Student: What is the target, and where does the antibody sit on it?

Tutor: It is a bacterial CHY-type domain-containing protein, possibly just one domain of it. The site combines helical surfaces with loop residues, including the end of the chain.

Student: I have the starting sequences, numbered sequentially along each chain rather than by an antibody scheme.

Target: MVNVYGNTVDNETRCIHYQSYLDIIAIKFKCCGKYYPCYKCHNENESHATRRWSKEEFDERAILCGHCGYELTINEYMMTETCPHCKSHFNNRCKYDYHHYFRM

Starting heavy and light variable domains: VH: EVQLVESGGGLVQPGGSLRLSCAASGFTVSDYYMHWVRQAPGKGLEWVGALDDDGEKDYNSNLKSRFTISRDTSKNTVYLQMNSLRAEDTAVYYCARVDLESGIYALDYWGQGTLVTVSS VL: DIQMTQSPSSLSASVGDRVTITCRASESVVFFLSWYQQKPGKAPKLLIYNGDDLFSGVPSRFSGSGSGTDFTLTISSLQPEDFATYYCKQIWSYPETFGQGTKVEIK

Tutor: Every structure and every effect on binding here is a computational prediction, not a measurement.

Student: Would heavy D52E with heavy L100H be worth keeping?

Tutor: Heavy Asp52 forms salt bridges with target Arg52 and Arg103, while heavy Leu100 rests against target His99 and hydrogen-bonds to it through the backbone. No, predicted binding declines. The variant has no reliable modelled placement, so contacts cannot show which swap is responsible.

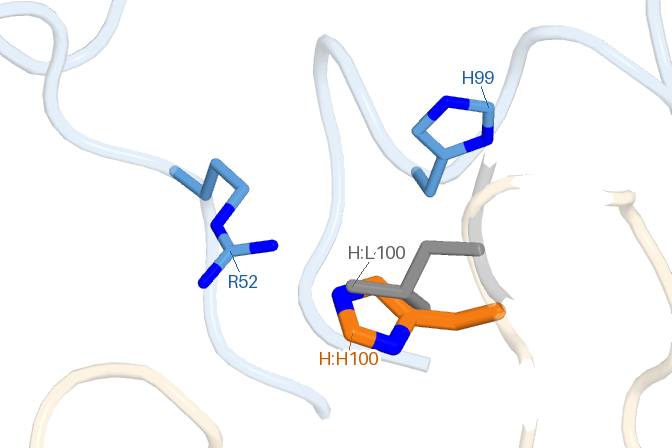
Heavy L100H near target Arg52 and His99, with the old side chain gray, the new one orange and target residues blue. The close-ups each come from a single predicted structure, whose polar contacts are dashed; only those that persist from model to model count as bonds in the text.

Student: Are heavy E101S, light D53N and light W92R beneficial together?

Tutor: Heavy Glu101 grazes target His99 and His100, light Asp53 hydrogen-bonds to target Tyr96, and light Trp92 covers target Phe58, Met78 and Met79. The set is predicted to be inconsequential. Ser101 only brushes His99, and Asn53 loses the bond. Arg92 keeps Phe58 and trades the methionines for a hydrogen bond to target Asn75, while light Glu96 gains a salt bridge to target Lys55. Gains and losses may cancel.

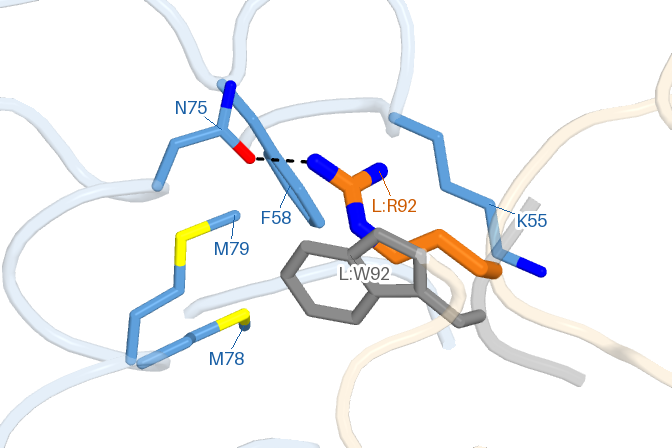
Light W92R with target Lys55, Phe58, Asn75, Met78 and Met79.

Student: Would ordering light Y94L give me a better binder?

Tutor: Light Tyr94, in CDR-L3, lies against target Lys55. Yes, a better binder is predicted, and this becomes the running best. Leucine keeps that contact, although heavy Tyr33 stops pressing against target Met104. The contacts don't explain the gain; perhaps a smaller side chain fits more easily beside the lysine.

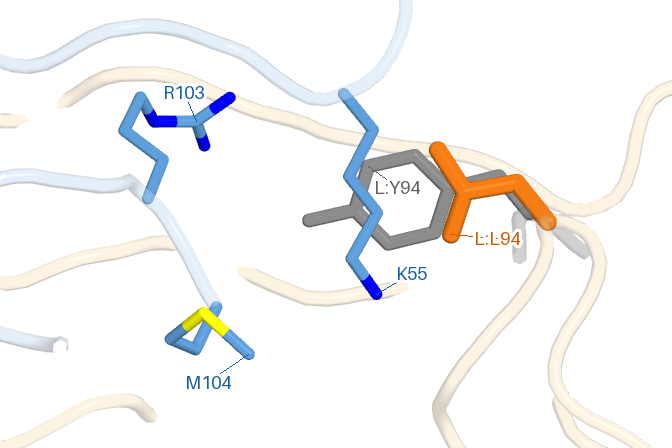
Light Y94L with target Lys55, Arg103 and Met104.

Student: Would heavy L100V with light W92R outcompete the running best?

Tutor: Heavy Leu100 now touches target His99 and Met104, and light Trp92 touches target Met78 and Met79. Yes, the predictions suggest it would, so both swaps carry forward. Val100 keeps the His99 contact and backbone bond but leaves Met104, which heavy Tyr33 regains. Arg92 again reaches target Phe58 and Asn75, plausibly because it offers both a nonpolar stem and a polar tip. Heavy Tyr105 adds a bond to the target Tyr96 backbone, and light Val30 picks up Met78. Neither swap can be credited alone.

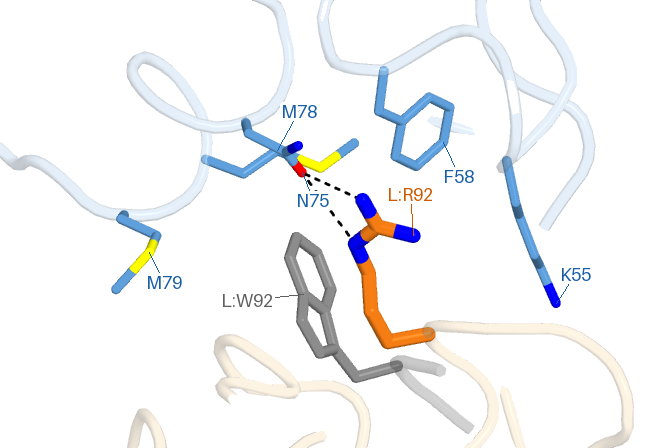
Light W92R amid target Phe58, Asn75, Met78 and Met79.

Student: What impact do heavy D54Y, light N50L and light I91L have?

Tutor: Heavy Asp54 pairs with target Arg52, light Asn50 skims target Lys95 and Tyr96, and light Ile91 bonds to target Lys55 through its backbone. Predicted binding strength increases, and all three join the running best. Tyr54 lies against Arg52, Leu50 meets Tyr96, Leu91 keeps the backbone bond, and heavy Tyr105 gains contact with target Tyr98. Added packing may outweigh the lost salt bridge, since heavy Asp52 and Asp53 still balance Arg52's charge.

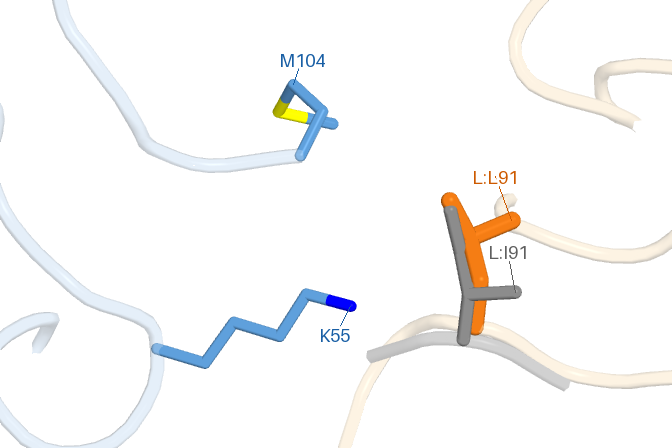
Light I91L with target Lys55 and Met104.

Student: Should I keep heavy Y33F with light V30L?

Tutor: Heavy Tyr33 touches target Met104 and hydrogen-bonds to its backbone; light Val30 sits against target Met78 and Met79. No, modelled binding declines. Phe33 contacts target Arg52, Arg103 and Met104, but has no hydroxyl for the bond. Leu30 keeps both methionines. Heavy Asp52 also loses its bridge to Arg103, and light Arg92 leaves target Phe58. The lost polar links are a plausible cause, though either swap could contribute.

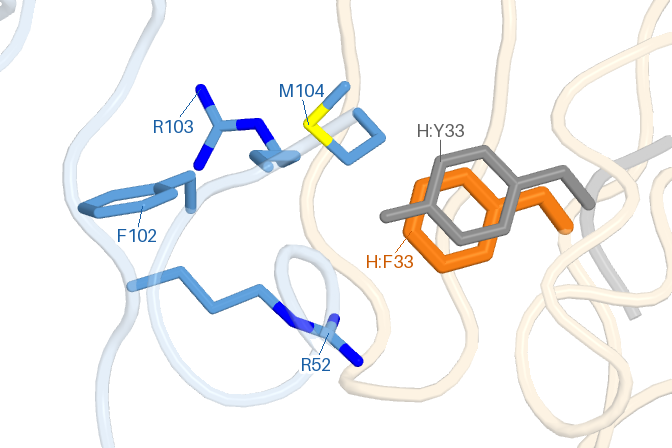
Heavy Y33F with target Arg52, Phe102, Arg103 and Met104.

Student: Does heavy K57T help engage the target?

Tutor: Heavy Lys57, in CDR-H2, only grazes target Arg103. No, the swap is computed to be inconsequential. Threonine is just as peripheral, which probably explains the tolerance, though heavy Glu56 loses its packing against Arg103.

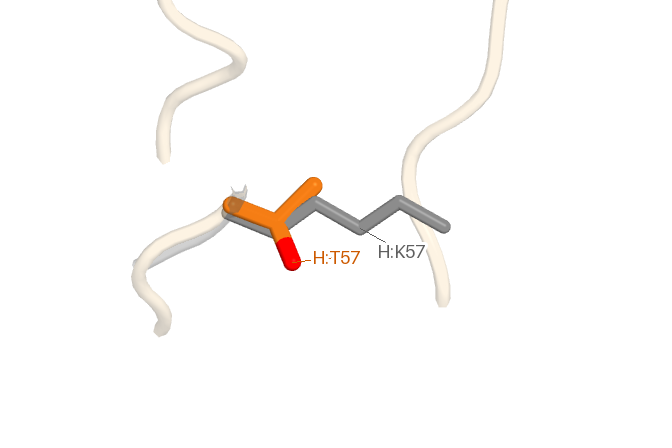
Heavy K57T, with no target residue near enough to draw.

Student: Would light L94N be a better binder to order?

Tutor: Light Leu94 leans on target Lys55. No, expect an equivalent binder, so leucine stays. Asparagine hydrogen-bonds to the lysine instead, suggesting that a modestly sized residue can serve with either its nonpolar stem or its charged tip.

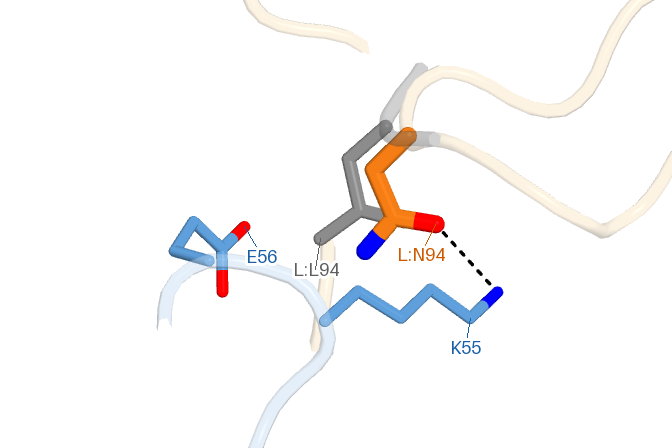
Light L94N with target Lys55 and Glu56.

Student: Could light V30A with light F55L beat the running best?

Tutor: Light Val30 contacts target Met78 and Met79, while light Phe55 has no lasting contact. Plausibly not; they look evenly matched in the predictions. Ala30 merely brushes Met79, and Leu55 stays off the target. The valine's packing seems to contribute little.

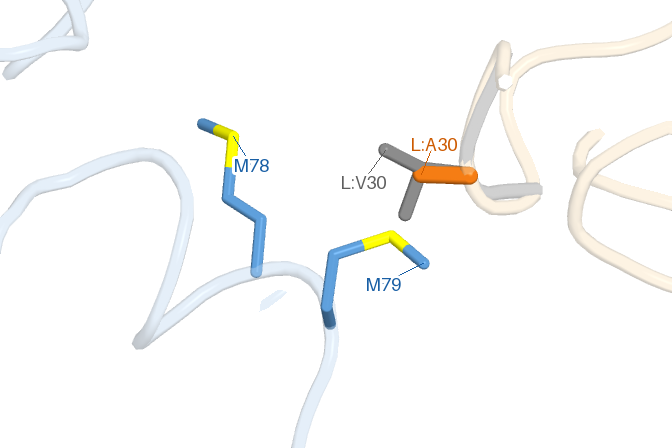
Light V30A with target Met78 and Met79.

Student: How do heavy Y105L, light F32V and light R92S affect binding?

Tutor: Heavy Tyr105 hydrogen-bonds to the backbones of target Lys95, Tyr96, Tyr98 and His99, and nestles among Tyr96, Tyr98, His99 and Met104. Light Phe32 touches target Met78, Tyr98 and Met104, and light Arg92 holds target Phe58 and Asn75. Predicted binding strength decreases sharply, and no dependable arrangement emerges. Shrinking three large contact residues probably removes too much interface, but their shares cannot be separated.

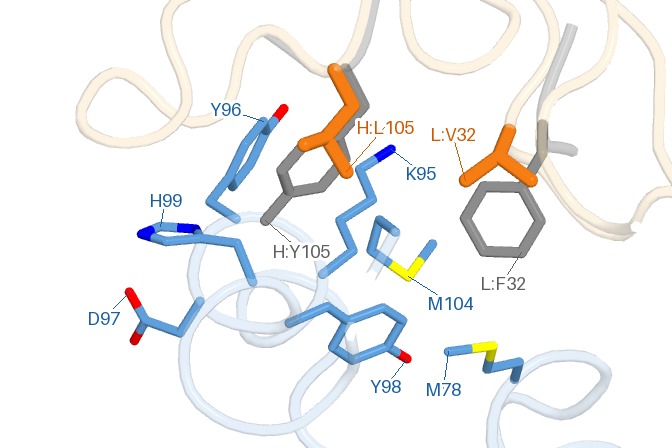
Heavy Y105L and light F32V with target Met78, Lys95, Tyr96, Tyr98, His99 and Met104.

Student: Would heavy Y105D alone be worth adopting?

Tutor: It replaces that same CDR-H3 tyrosine, with its backbone bonds and ring packing. No, predicted binding declines steeply. Aspartate only skims target His99, and heavy Tyr33 loses its hold on target Met104, although heavy Glu56 gains a backbone bond to target Arg103. This single swap marks Tyr105 as a likely anchor: a short, charged side chain can neither fill its space nor reach its partners.

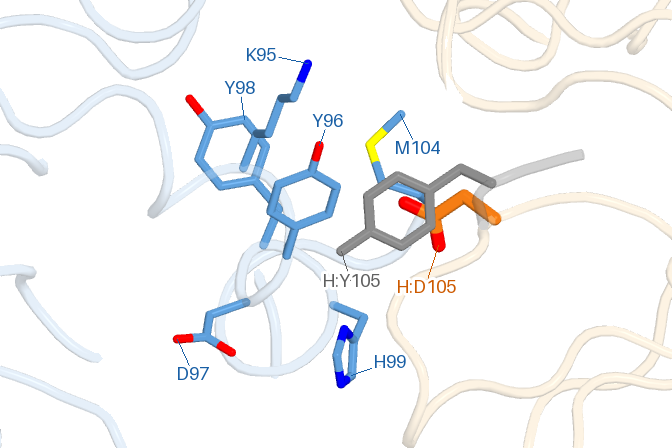
Heavy Y105D with target Lys95, Tyr96, Asp97, Tyr98, His99 and Met104.

Student: Is heavy V100P with light R92W beneficial?

Tutor: Heavy Val100 touches and backbone-bonds to target His99; light Arg92 engages target Phe58 and Asn75. No, the pair is predicted to be strongly detrimental. Pro100 keeps the His99 contacts, and Trp92 returns to target Met78 and Met79. Heavy Tyr33 loses its bond to target Met104, while heavy Tyr105 and light Phe31 stop packing against target Tyr98. Proline may distort CDR-H3, but the loss of Arg92 could matter too.

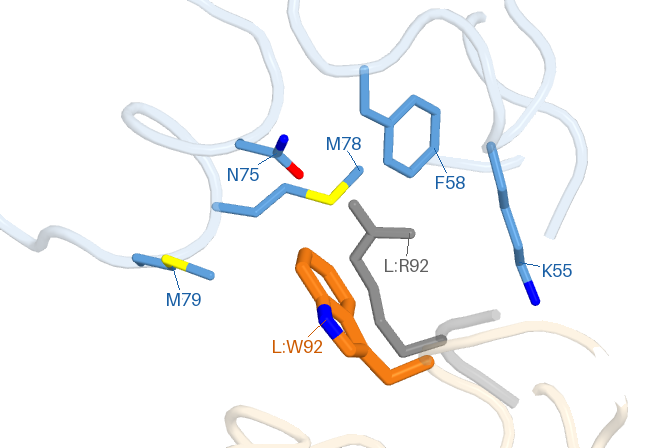
Light R92W with target Phe58, Asn75, Met78 and Met79.

Student: Would ordering heavy Y32H with light L94N improve on what I have?

Tutor: Heavy Tyr32 makes no consistent contact, and light Leu94 rests against target Lys55. No, the prediction is an equivalent binder. His32 stays uninvolved, Asn94 bonds to Lys55, and heavy Tyr105 adds a hydrogen bond to target His99. Extra hydrogen bonds apparently need not bring an advantage.

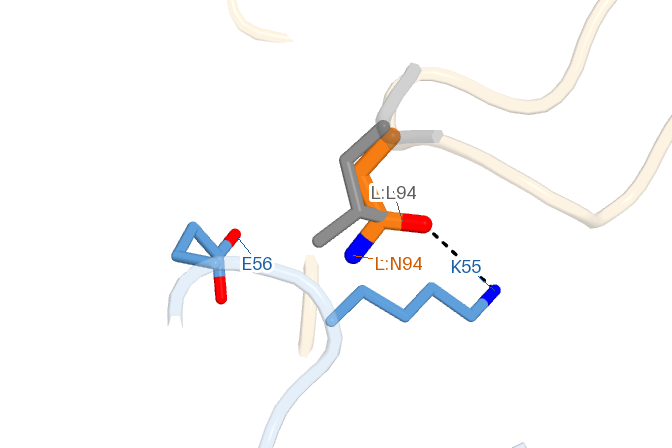
Light L94N beside target Lys55 and Glu56.

Student: Would light V30A by itself outcompete the running best?

Tutor: Light Val30, in CDR-L1, lies against target Met78 and Met79. Probably not; the two are modelled as evenly matched. Alanine only grazes both methionines, which supports the idea that close packing here is optional.

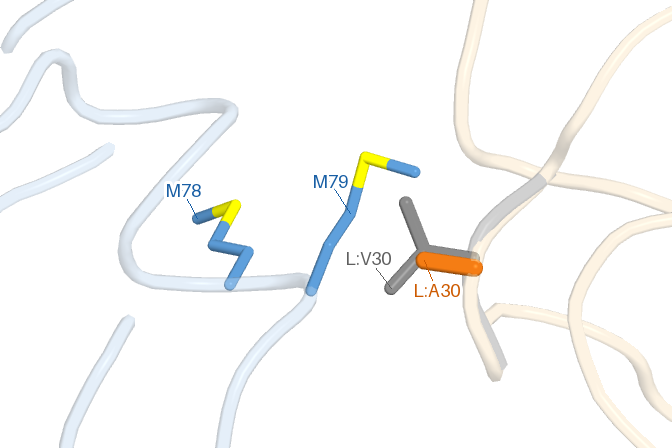
Light V30A beside target Met78 and Met79.

Student: What is the impact of light S28E with light Y49F?

Tutor: Light Ser28 brushes target Met79, and light Tyr49, a framework residue, brushes target Tyr96. Computed binding strength is essentially unaffected. Glu28 reaches further onto Met79, while Phe49 remains marginal. Both probably lie too near the rim to matter much.

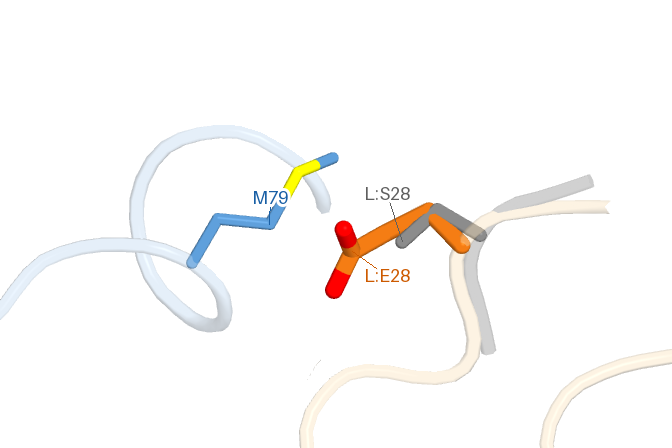
Light S28E with target Met79.

Student: Is light F32L with light L94N worth keeping?

Tutor: Light Phe32 spans target Met78, Tyr98 and Met104, and light Leu94 touches target Lys55. Not especially; predicted binding barely changes. Leu32 retains only Met104, and Asn94 bonds to Lys55. Since L94N alone looks neutral, the ring at light 32 seems replaceable by leucine.

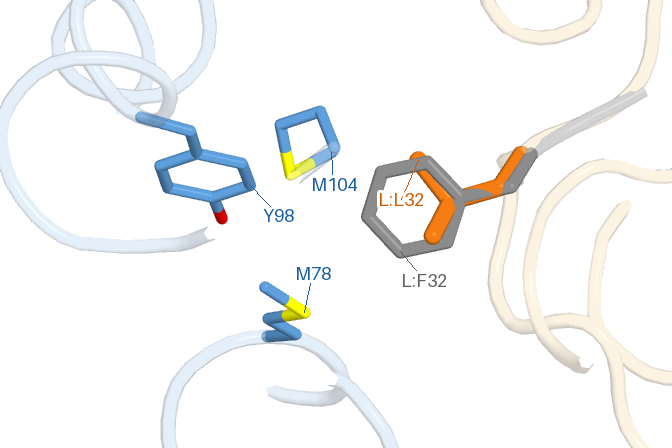
Light F32L with target Met78, Tyr98 and Met104.

Student: Do heavy K57T, light F32L and light L94N benefit engagement together?

Tutor: Heavy Lys57 skims target Arg103, light Phe32 meets target Met78, Tyr98 and Met104, and light Leu94 meets target Lys55. No, they are predicted to be inconsequential. Thr57 stays peripheral, Leu32 keeps only Met104, and Asn94 merely grazes target Glu56. Heavy Glu56 also stops packing against Arg103. The remaining interface presumably carries these losses.

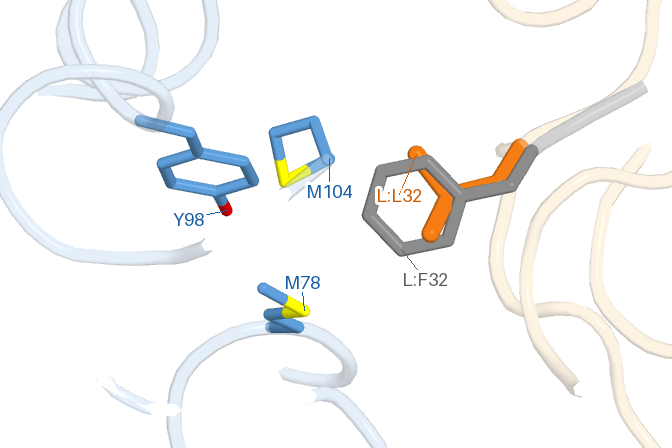
Light F32L near target Met78, Tyr98 and Met104.

Student: Which design is best overall?

Tutor: The one carrying heavy D54Y and L100V with light N50L, I91L, W92R and Y94L. It is predicted to bind far better than the start, with a confidently modelled interface.

Final sequences: VH: EVQLVESGGGLVQPGGSLRLSCAASGFTVSDYYMHWVRQAPGKGLEWVGALDDYGEKDYNSNLKSRFTISRDTSKNTVYLQMNSLRAEDTAVYYCARVDVESGIYALDYWGQGTLVTVSS VL: DIQMTQSPSSLSASVGDRVTITCRASESVVFFLSWYQQKPGKAPKLLIYLGDDLFSGVPSRFSGSGSGTDFTLTISSLQPEDFATYYCKQLRSLPETFGQGTKVEIK

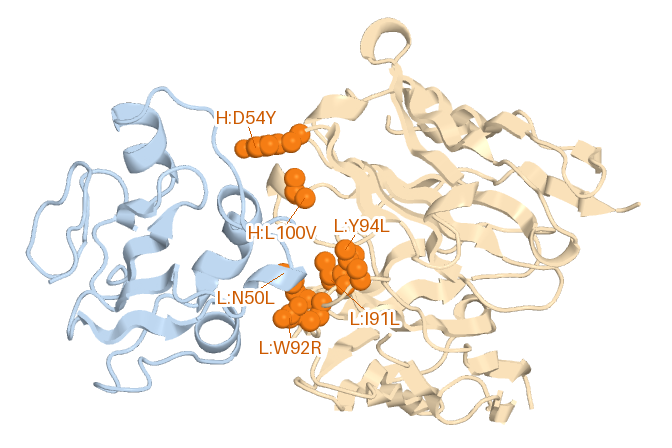
The whole final complex, with the target pale blue, the binder pale orange and side chains that differ from the start as orange spheres.

Student: What does this target want from a binder?

Tutor: Most clearly, the predictions favor tyrosine at heavy 105, bonding to the target backbone around Lys95 to His99 and packing among the nearby rings. They also favor heavy Tyr33 holding target Met104, and acidic heavy residues 52, 53, 56 and 58 around target Arg52 and Arg103.

Target Lys55 suits leucine or asparagine at light 94, alongside light Glu96's salt bridge and light 91's backbone bond. Heavy Tyr54 and Val100 and light Leu50, Leu91 and Arg92 are favored, but only as members of groups. Light Phe31 and Phe32 cover target Tyr98, though light 32 tolerates leucine and nearby light 30 tolerates alanine.

The predictions argue against shortening heavy Tyr105. With less certainty, because those swaps come in combinations, they also discourage removing heavy Tyr33's hydroxyl, lengthening heavy Asp52, or placing proline or histidine at heavy 100.